# A minibinder against the aromatic loops of an S-protein homolog

A loop tryptophan is the most distinctive residue of this site on the target, an S-protein homolog from Lamiales. Facing it is a helical minibinder of 93 residues.

Target sequence: MKILFLFFLLIPNHVLSFSYEKKKCRWTEKYEVHVVNSLPQNSAMLRLHCASGNDDLGYHDLSVNQDFQWSFCTRFFGTTLFFCHLWWGSKNKEFEVFNTDWQERCGNDICDWAAKSDGIYFNGEKLYDWQDN

Starting binder: DLLDEFLALDEDDDSPAVRRKRLRLFRLIMGEYFTKFAKRNGAKDPEAAFEAMAKGVDTPYLRKFKQKYLPGMPDDDQDGMIPRLKKMRADLQ

Here is the predicted structure of the unmutated complex.
């Protein structure tokens, strides 16, 4: 019991030592995108695939309340574009999660997306309906 | 010299003030070097060519500039940019 509590307290400190700061954006802006599973409890897993022209972030399955997040530097010429495709049960949706043309909509540095049963939300506002498979 | 000012900034300092200055200096440096390059390559309105570049319009000047100074440069190679900026200064000053 005592060792388990000590281990649990150290685990949070150990997790806090991990940094996702892979690079510094010396010339352009740095943004983060978050995609969170905000579906009701007992929902099927949310599967997502996110990519840009240069980076494929792979496929990930999220349980309710889990999130997928990454950071990047915007391009110094032209538009930076990331898109995600989400699947949930018999529903899916593909959409842009970041575009330089509307980067100011991302609350300065963070673009927050949430998948809910009635659609896809951006910074608390519903933007998209699900499509049926 | 704007590039010397840029290089004098602490690259590990991520404070908002230093970050704003770094981004401002970079824009000024790229504007100066691209404008000189475009003019030397026959642009009648180098400032309009720079505005097109900033919007990501693929002009002949931007293609030539990238081929000469930014060949094969990854989008996230922060260290690879400094040698390229120095070459631009040497060629275009």
């Amino acid at each position: 019991m005592k060792i388990l509590f000590l281990f649990f307290l150290l685990i949070p400190n150990h997790v806090l030592s991990f940094s996702y700061e892979k690079k510094k954006c010396r010339w352009t802006e740095k943004y983060e995108v978050h995609v969170v599973n905000s579906l009701p409890q007992n929902s099927a897993m949310l599967r997502l695939h996110c990519a840009s022209g240069n980076d494929d972030l792979g496929y990930h399955d999220l349980s309710v309340n889990q999130d997928f997040q990454w950071s990047f530097c915007t391009r110094f010429f032209g538009t930076t574009l990331f898109f995600c495709h989400l699947w949930w049960g018999s529903k899916n949706k593909e959409f842009e999660v970041f575009n330089t043309d509307w980067q100011e909509r991302c609350g300065n540095d963070i673009c927050d997306w949430a998948a809910k049963s009635d659609g896809i939300y951006f910074n608390g506002e519903k933007l998209y309906d699900w499509q049926d498979n | 010299d704007l590039l010397d000012e840029f290089l004098a900034l602490d690259e590990d300092d991520d404070s908002p003030a230093v970050r704003r200055k770094r981004l401002r200096l970079f824009r000024l440096i790229m504007g100066e070097y691209f404008t000189k390059f475009a003019k030397r390559n026959g642009a009648k309105d180098p400032e309009a060519a720079f505005e097109a570049m900033a919007k990501g319009v693929d002009t002949p000047y931007l293609r030539k500039f990238k081929q000469k100074y930014l060949p094969g440069m990854p989008d996230d190679d922060q260290d690879g940019m400094i040698p390229r900026l120095k070459k631009m200064r040497a060629d275009l000053q």

That tryptophan is W27, and binder residues F6, L23, F26, Q78, M81 and I82 gather around it. A second target loop presents F76, which meets binder F26, and F77, which lies among binder M30, M53, L62, F65, K66 and L70. The target's K24, R26 and R75 add positive charge nearby.

All structures and outcomes here come from computing and comparing predicted complexes, and none is measured. Each candidate is built on the best design so far, the reference, and judged against it.

## F26V

The first edit is F26V, and predicted binding holds. Binder position 26, in helix 2, touches target W27 and F76 as either phenylalanine or valine, and binder F6 now also reaches target R26. The aromatic ring seems dispensable, but removing it brings no advantage, so the starting design remains the reference.

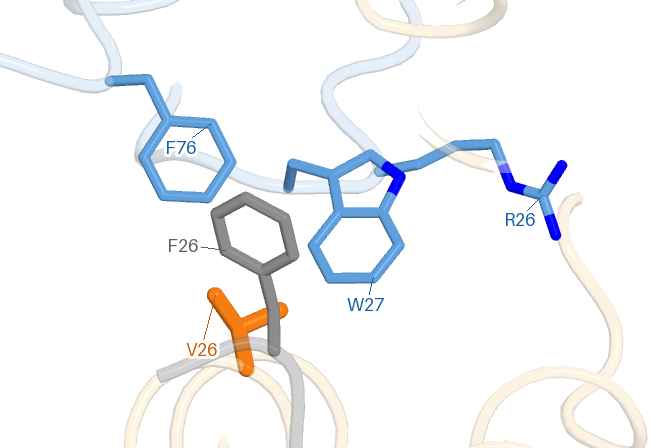
F26V beside target R26, W27 and F76, with the old side chain in gray, the new one in orange and target residues in blue. Throughout, dashed lines are the polar contacts of just the one model drawn; the discussion ignores those that don't recur across predictions.

## Q78E

With Q78E, the binder's modelled hold on the target is essentially unchanged. This loop residue keeps its hydrogen bond to the backbone of target R26, and as glutamate adds a salt bridge to that arginine and a backbone hydrogen bond to target W27. The cost of desolvating a charge may offset these gains. Glutamine stays.

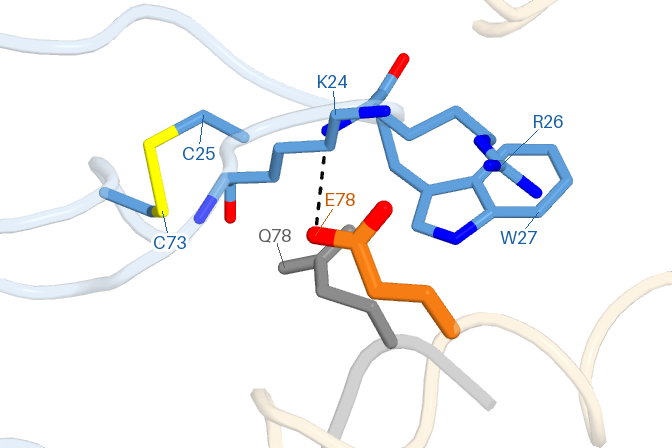
Q78E with target K24, C25, R26, W27 and C73.

## M53A

For M53A, the computed verdict is beneficial. Alanine in helix 3 still touches target F77, while elsewhere binder F50 meets target F76, binder D12 forms a salt bridge with target R26, and binder R22 hydrogen-bonds to that arginine's backbone. Removing bulk probably lets both target loops settle more snugly. This candidate becomes the reference.

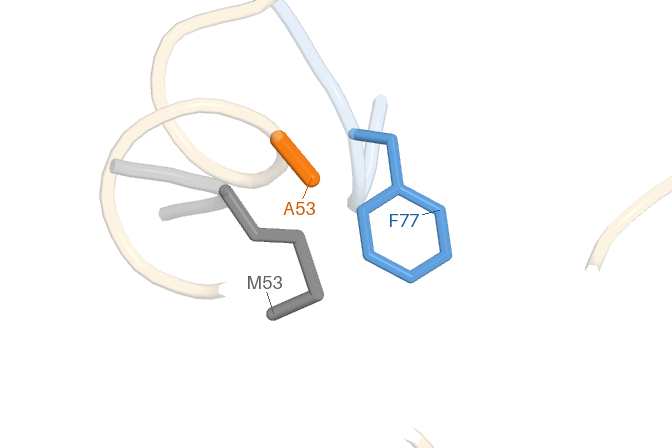
M53A next to target F77.

## K66V

If the binder acquires K66V, the complex is expected to be about as stable as before. The helix 4 lysine rests on target F77 but also brings its charge close to target R75. Valine makes no lasting contact with the target, so relief from repulsion may cancel the lost packing. The edit is not kept.

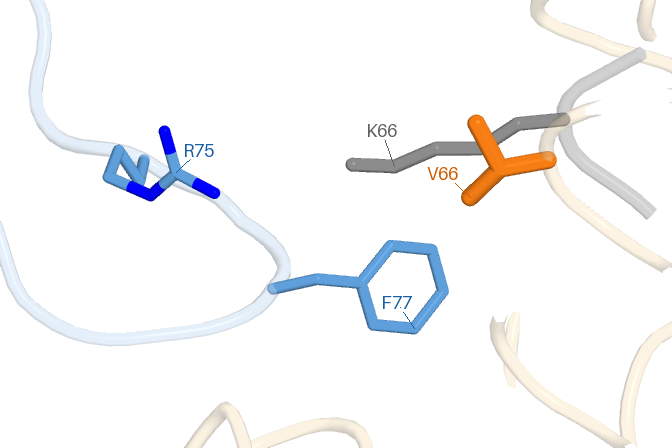
K66V with target R75 and F77.

## E11W and R27Y

The model says E11W with R27Y leaves the interface about as strong as it was. At binder loop position 11, tryptophan gives up the salt bridge to target R26 and lies against both R26 and W27. Tyrosine in helix 2 touches target F76 as arginine did. Binder D12 and R19 lose polar links to the target, so the net effect looks like an even trade of polar for nonpolar contact. The reference stands.

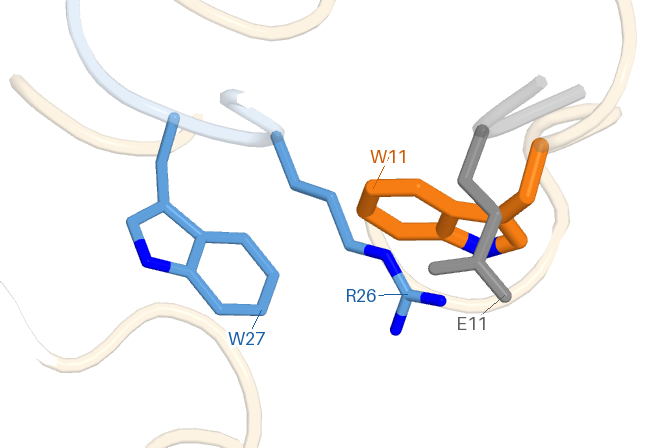
E11W beside target R26 and W27.

## G56L and I82F

For predicted binding, G56L with I82F is detrimental. The binder's loop glycine only grazes target F77 and G78, whereas leucine presses on G78 and T79. In helix 5, phenylalanine fails to keep isoleucine's contact with target W27, and binder D12 and R22 lose their polar bonds to target R26. A looser grip on that loop could explain the result, but neither edit can be singled out, and both are dropped.

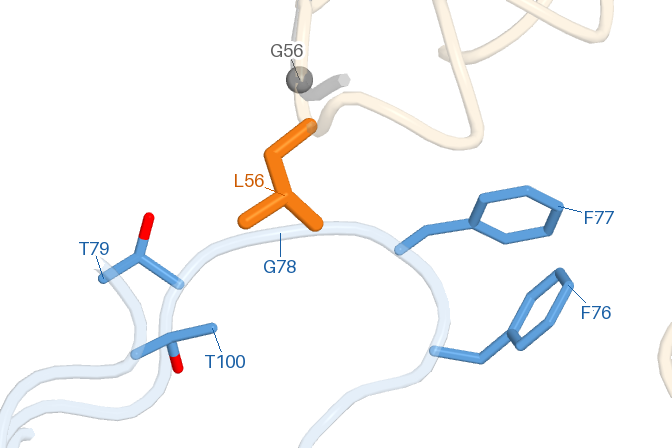
G56L near target F77, G78 and T79, with the old binder superimposed on the new pose.

## E11Y and F26W

Here the edits are E11Y and F26W, and predicted binding worsens. In the reference, binder E11 pairs with target R26, and binder F26 touches target W27 and F76. The candidate cannot be placed reliably, so its contacts offer no explanation. Tryptophan may be too large for position 26, though this pair alone cannot show it. Neither edit is kept.

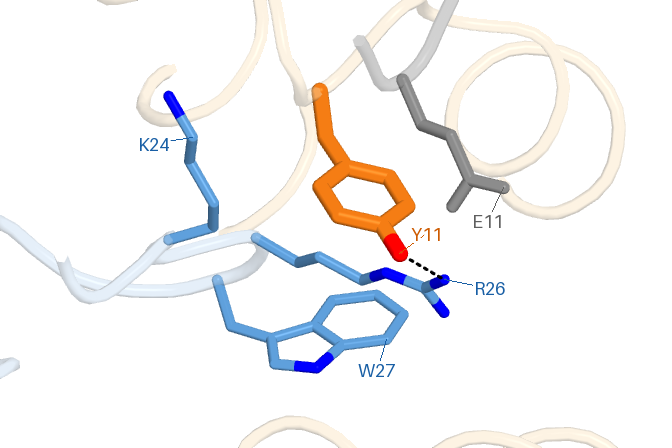
E11Y with target K24, R26 and W27.

## M30W

With M30W, the binder's predicted hold loosens sharply. The helix 2 methionine lies against both target F76 and F77, where a flexible chain can adapt to the rings. A broad, rigid indole probably cannot, although the modelled arrangement is too uncertain to show a clash. Methionine stays.

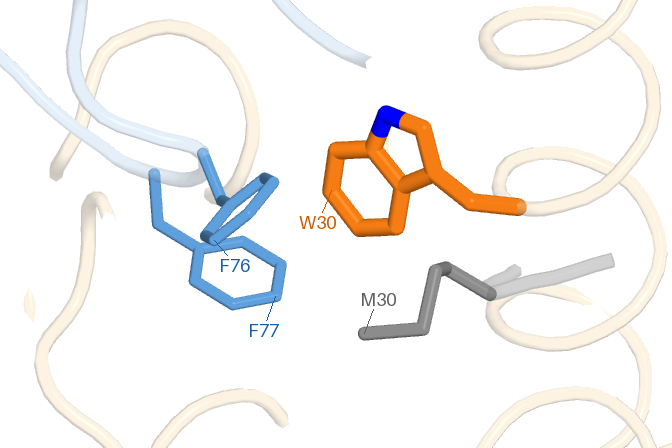
M30W beside target F76 and F77.

## F50V and G56L

The computed verdict on F50V with G56L is strongly detrimental. Binder F50, in helix 3, contacts target F76 and F77 in the reference, and the candidate has no trustworthy placement to compare. Valine may be too short, or leucine may distort a loop that needs glycine's flexibility. Both candidates carrying G56L fare worse, which makes it suspect without isolating it. The pair is set aside.

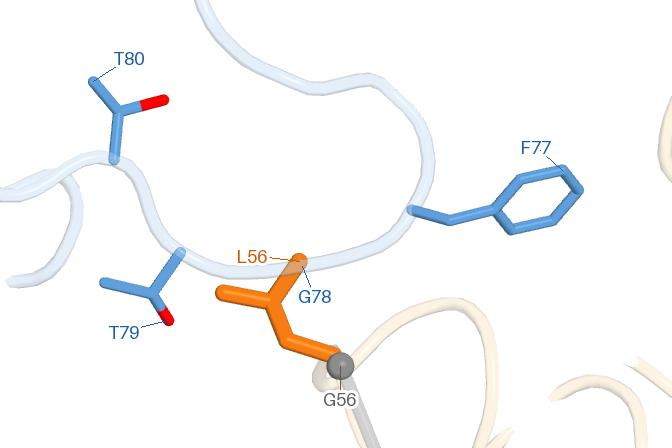
G56L near target F77, G78, T79 and T80, with the variant superimposed on the earlier design's pose.

## E11Y

Given E11Y alone, the complex is predicted to be about as stable as before. Tyrosine loses the salt bridge to target R26 but makes a backbone hydrogen bond to it and leans on target W27, which may compensate. This points to F26W as the likelier burden in the earlier pair. The reference is unchanged.

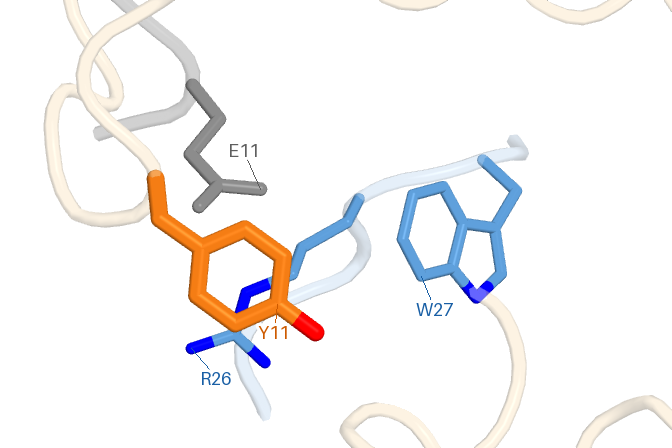
E11Y beside target R26 and W27.

## F26V and D76W

In the model, F26V with D76W neither strengthens nor weakens the interface appreciably. Valine again reaches target W27 and F76, while the new loop tryptophan only brushes target C73. Elsewhere, binder R19 swaps its hydrogen bonds to the target backbone for a salt bridge with target D109, binder D12 lets go of target R26, and binder F6 and Q78 gain packing. These shifts appear to balance, and neither edit is carried forward.

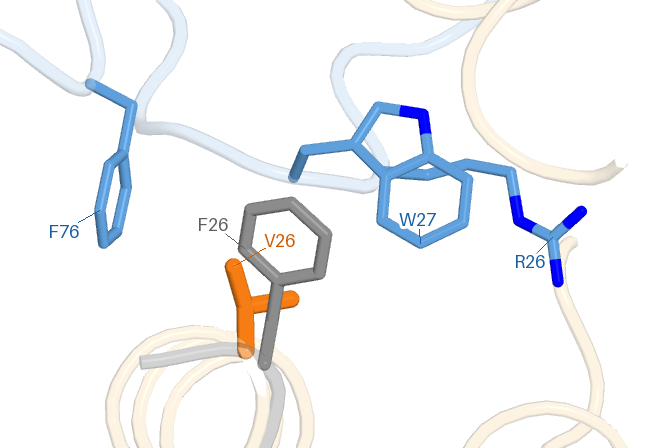
F26V with target R26, W27 and F76.

## F6L

For binding to the target, F6L is predicted to be beneficial. This helix 1 position sits against target W27 before and after, so the contacts do not explain the gain. Perhaps the smaller leucine fits more easily among the side chains surrounding the indole. The new reference carries F6L and M53A.

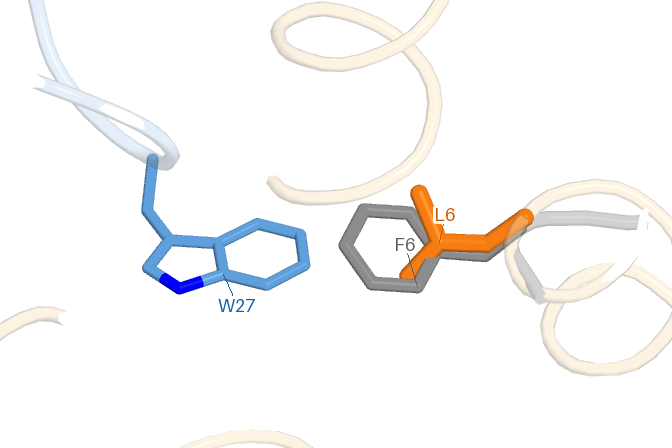
F6L next to target W27.

## L23M and F26I

The edits now are L23M and F26I, and predicted binding worsens greatly. Both lie in helix 2. Methionine keeps target W27 and T28 and extends to E29, while isoleucine keeps W27 but loses F76. Binder R27 and F50 also come off target F76, and binder R22 loses its bond to the backbone of target R26. Uncovering F76 is a plausible cause, but since valine is tolerated at position 26, losing the ring there cannot be the whole story. Neither edit is kept.

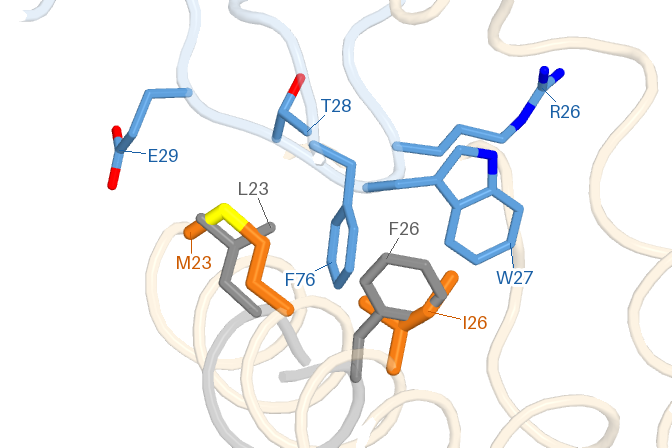
L23M and F26I with target W27, T28, E29 and F76.

## F50Y

With F50Y, the modelled hold on the target stays much the same. Tyrosine keeps target F76 and gives up F77, while binder D76 picks up target C73. An added hydroxyl seems acceptable so long as the ring still meets F76. The reference keeps phenylalanine.

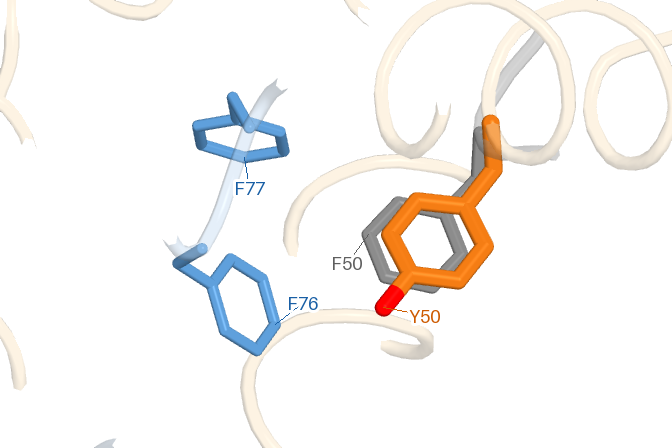
F50Y beside target F76 and F77.

## L23T

On L23T, the computed verdict is detrimental. Threonine touches target W27 and T28 just as leucine does, so no lost partner accounts for it. A shorter, more polar side chain probably covers the indole less well. Leucine stays.

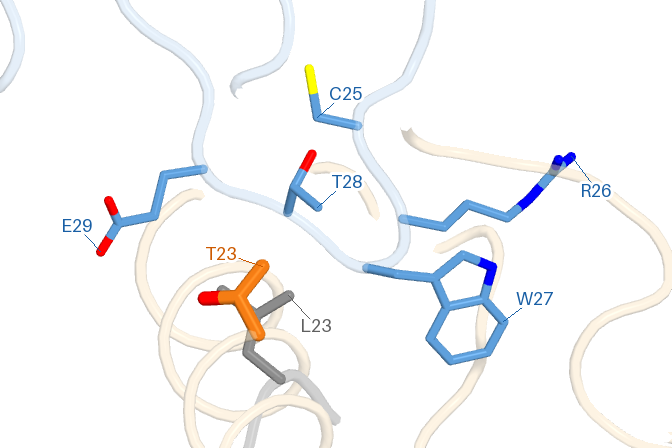
L23T against the target stretch from C25 to E29.

## A54L and D77A

Once the binder acquires A54L and D77A, the complex is expected to be more stable. Leucine in helix 3 preserves the main-chain hydrogen bond with target G78 and adds packing against target F76, which binder R27 no longer touches. At binder loop position 77, an aspartate with no regular partner becomes an alanine that skims target W27. Nearby, binder D75 gains a main-chain hydrogen bond with target F76, and binder D76 settles against target R75. Better burial of F76 and a better-seated binder loop may both contribute, and the edits enter the reference together.

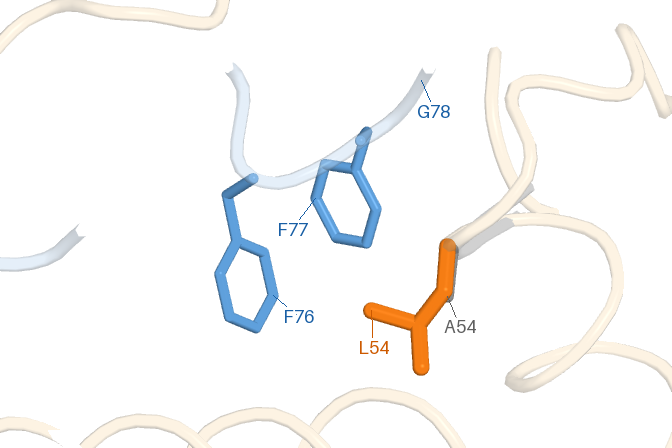
A54L with target F76, F77 and G78.

## R22M and F26L

The model says R22M with F26L weakens the interface. Methionine in helix 2 still meets target W27, but its side chain cannot donate arginine's hydrogen bond to the backbone of target R26. Leucine retains target W27 and F76. Binder D79 also loses its salt bridge with target R26, and binder D76 leaves target R75. The polar losses around R26 are a likely cause, though neither edit is tested alone. Both are dropped.

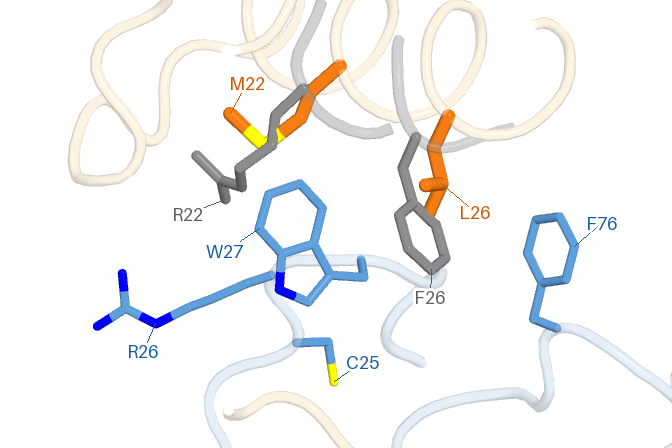
R22M and F26L with target C25, R26, W27 and F76.

## The design with F6L, M53A, A54L and D77A

The best design of the series carries these four edits. It ranks far above the start in predicted binding, and its interface is modelled with confidence.

Final binder: DLLDELLALDEDDDSPAVRRKRLRLFRLIMGEYFTKFAKRNGAKDPEAAFEAALKGVDTPYLRKFKQKYLPGMPDDAQDGMIPRLKKMRADLQ

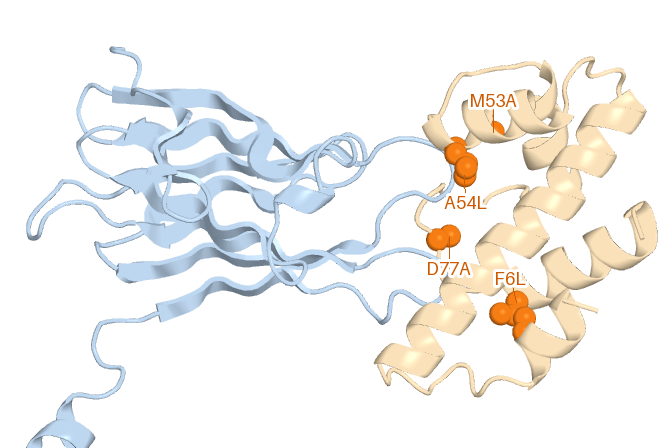
The whole final complex, with the target in pale blue, the binder in pale orange and side chains that differ from the start as orange spheres.

## What this target wants

The predictions favor close-fitting, mostly nonpolar cover for the target's aromatic side chains. Target W27 is held by binder L6, L23, F26, M81 and I82, with leucine preferred over phenylalanine at 6 and over threonine at 23. Target F76 and F77 are met by a flexible methionine at binder position 30, an aromatic ring at 50, a small residue at 53 and leucine at 54, the last favored in combination with alanine at 77. Binder L62 and F65 complete the cover.

Around this core, the best model uses binder R19, R22 and Q78 to hydrogen-bond to the backbone of the target's tryptophan loop. Binder aspartates answer the positive charge, D12 and D79 pairing with target R26 and D75 with target R75. Binder positions 11 and 66 tolerate the substitutions tried alone, and an extra salt bridge from position 78 brings no predicted gain.

The predictions argue against tryptophan at binder position 30, and probably at 26. Valine is tolerated at 26, but isoleucine with L23M and leucine with R22M are disfavored, as is G56L with either F50V or I82F. Around these rings, the models favor fit over added bulk.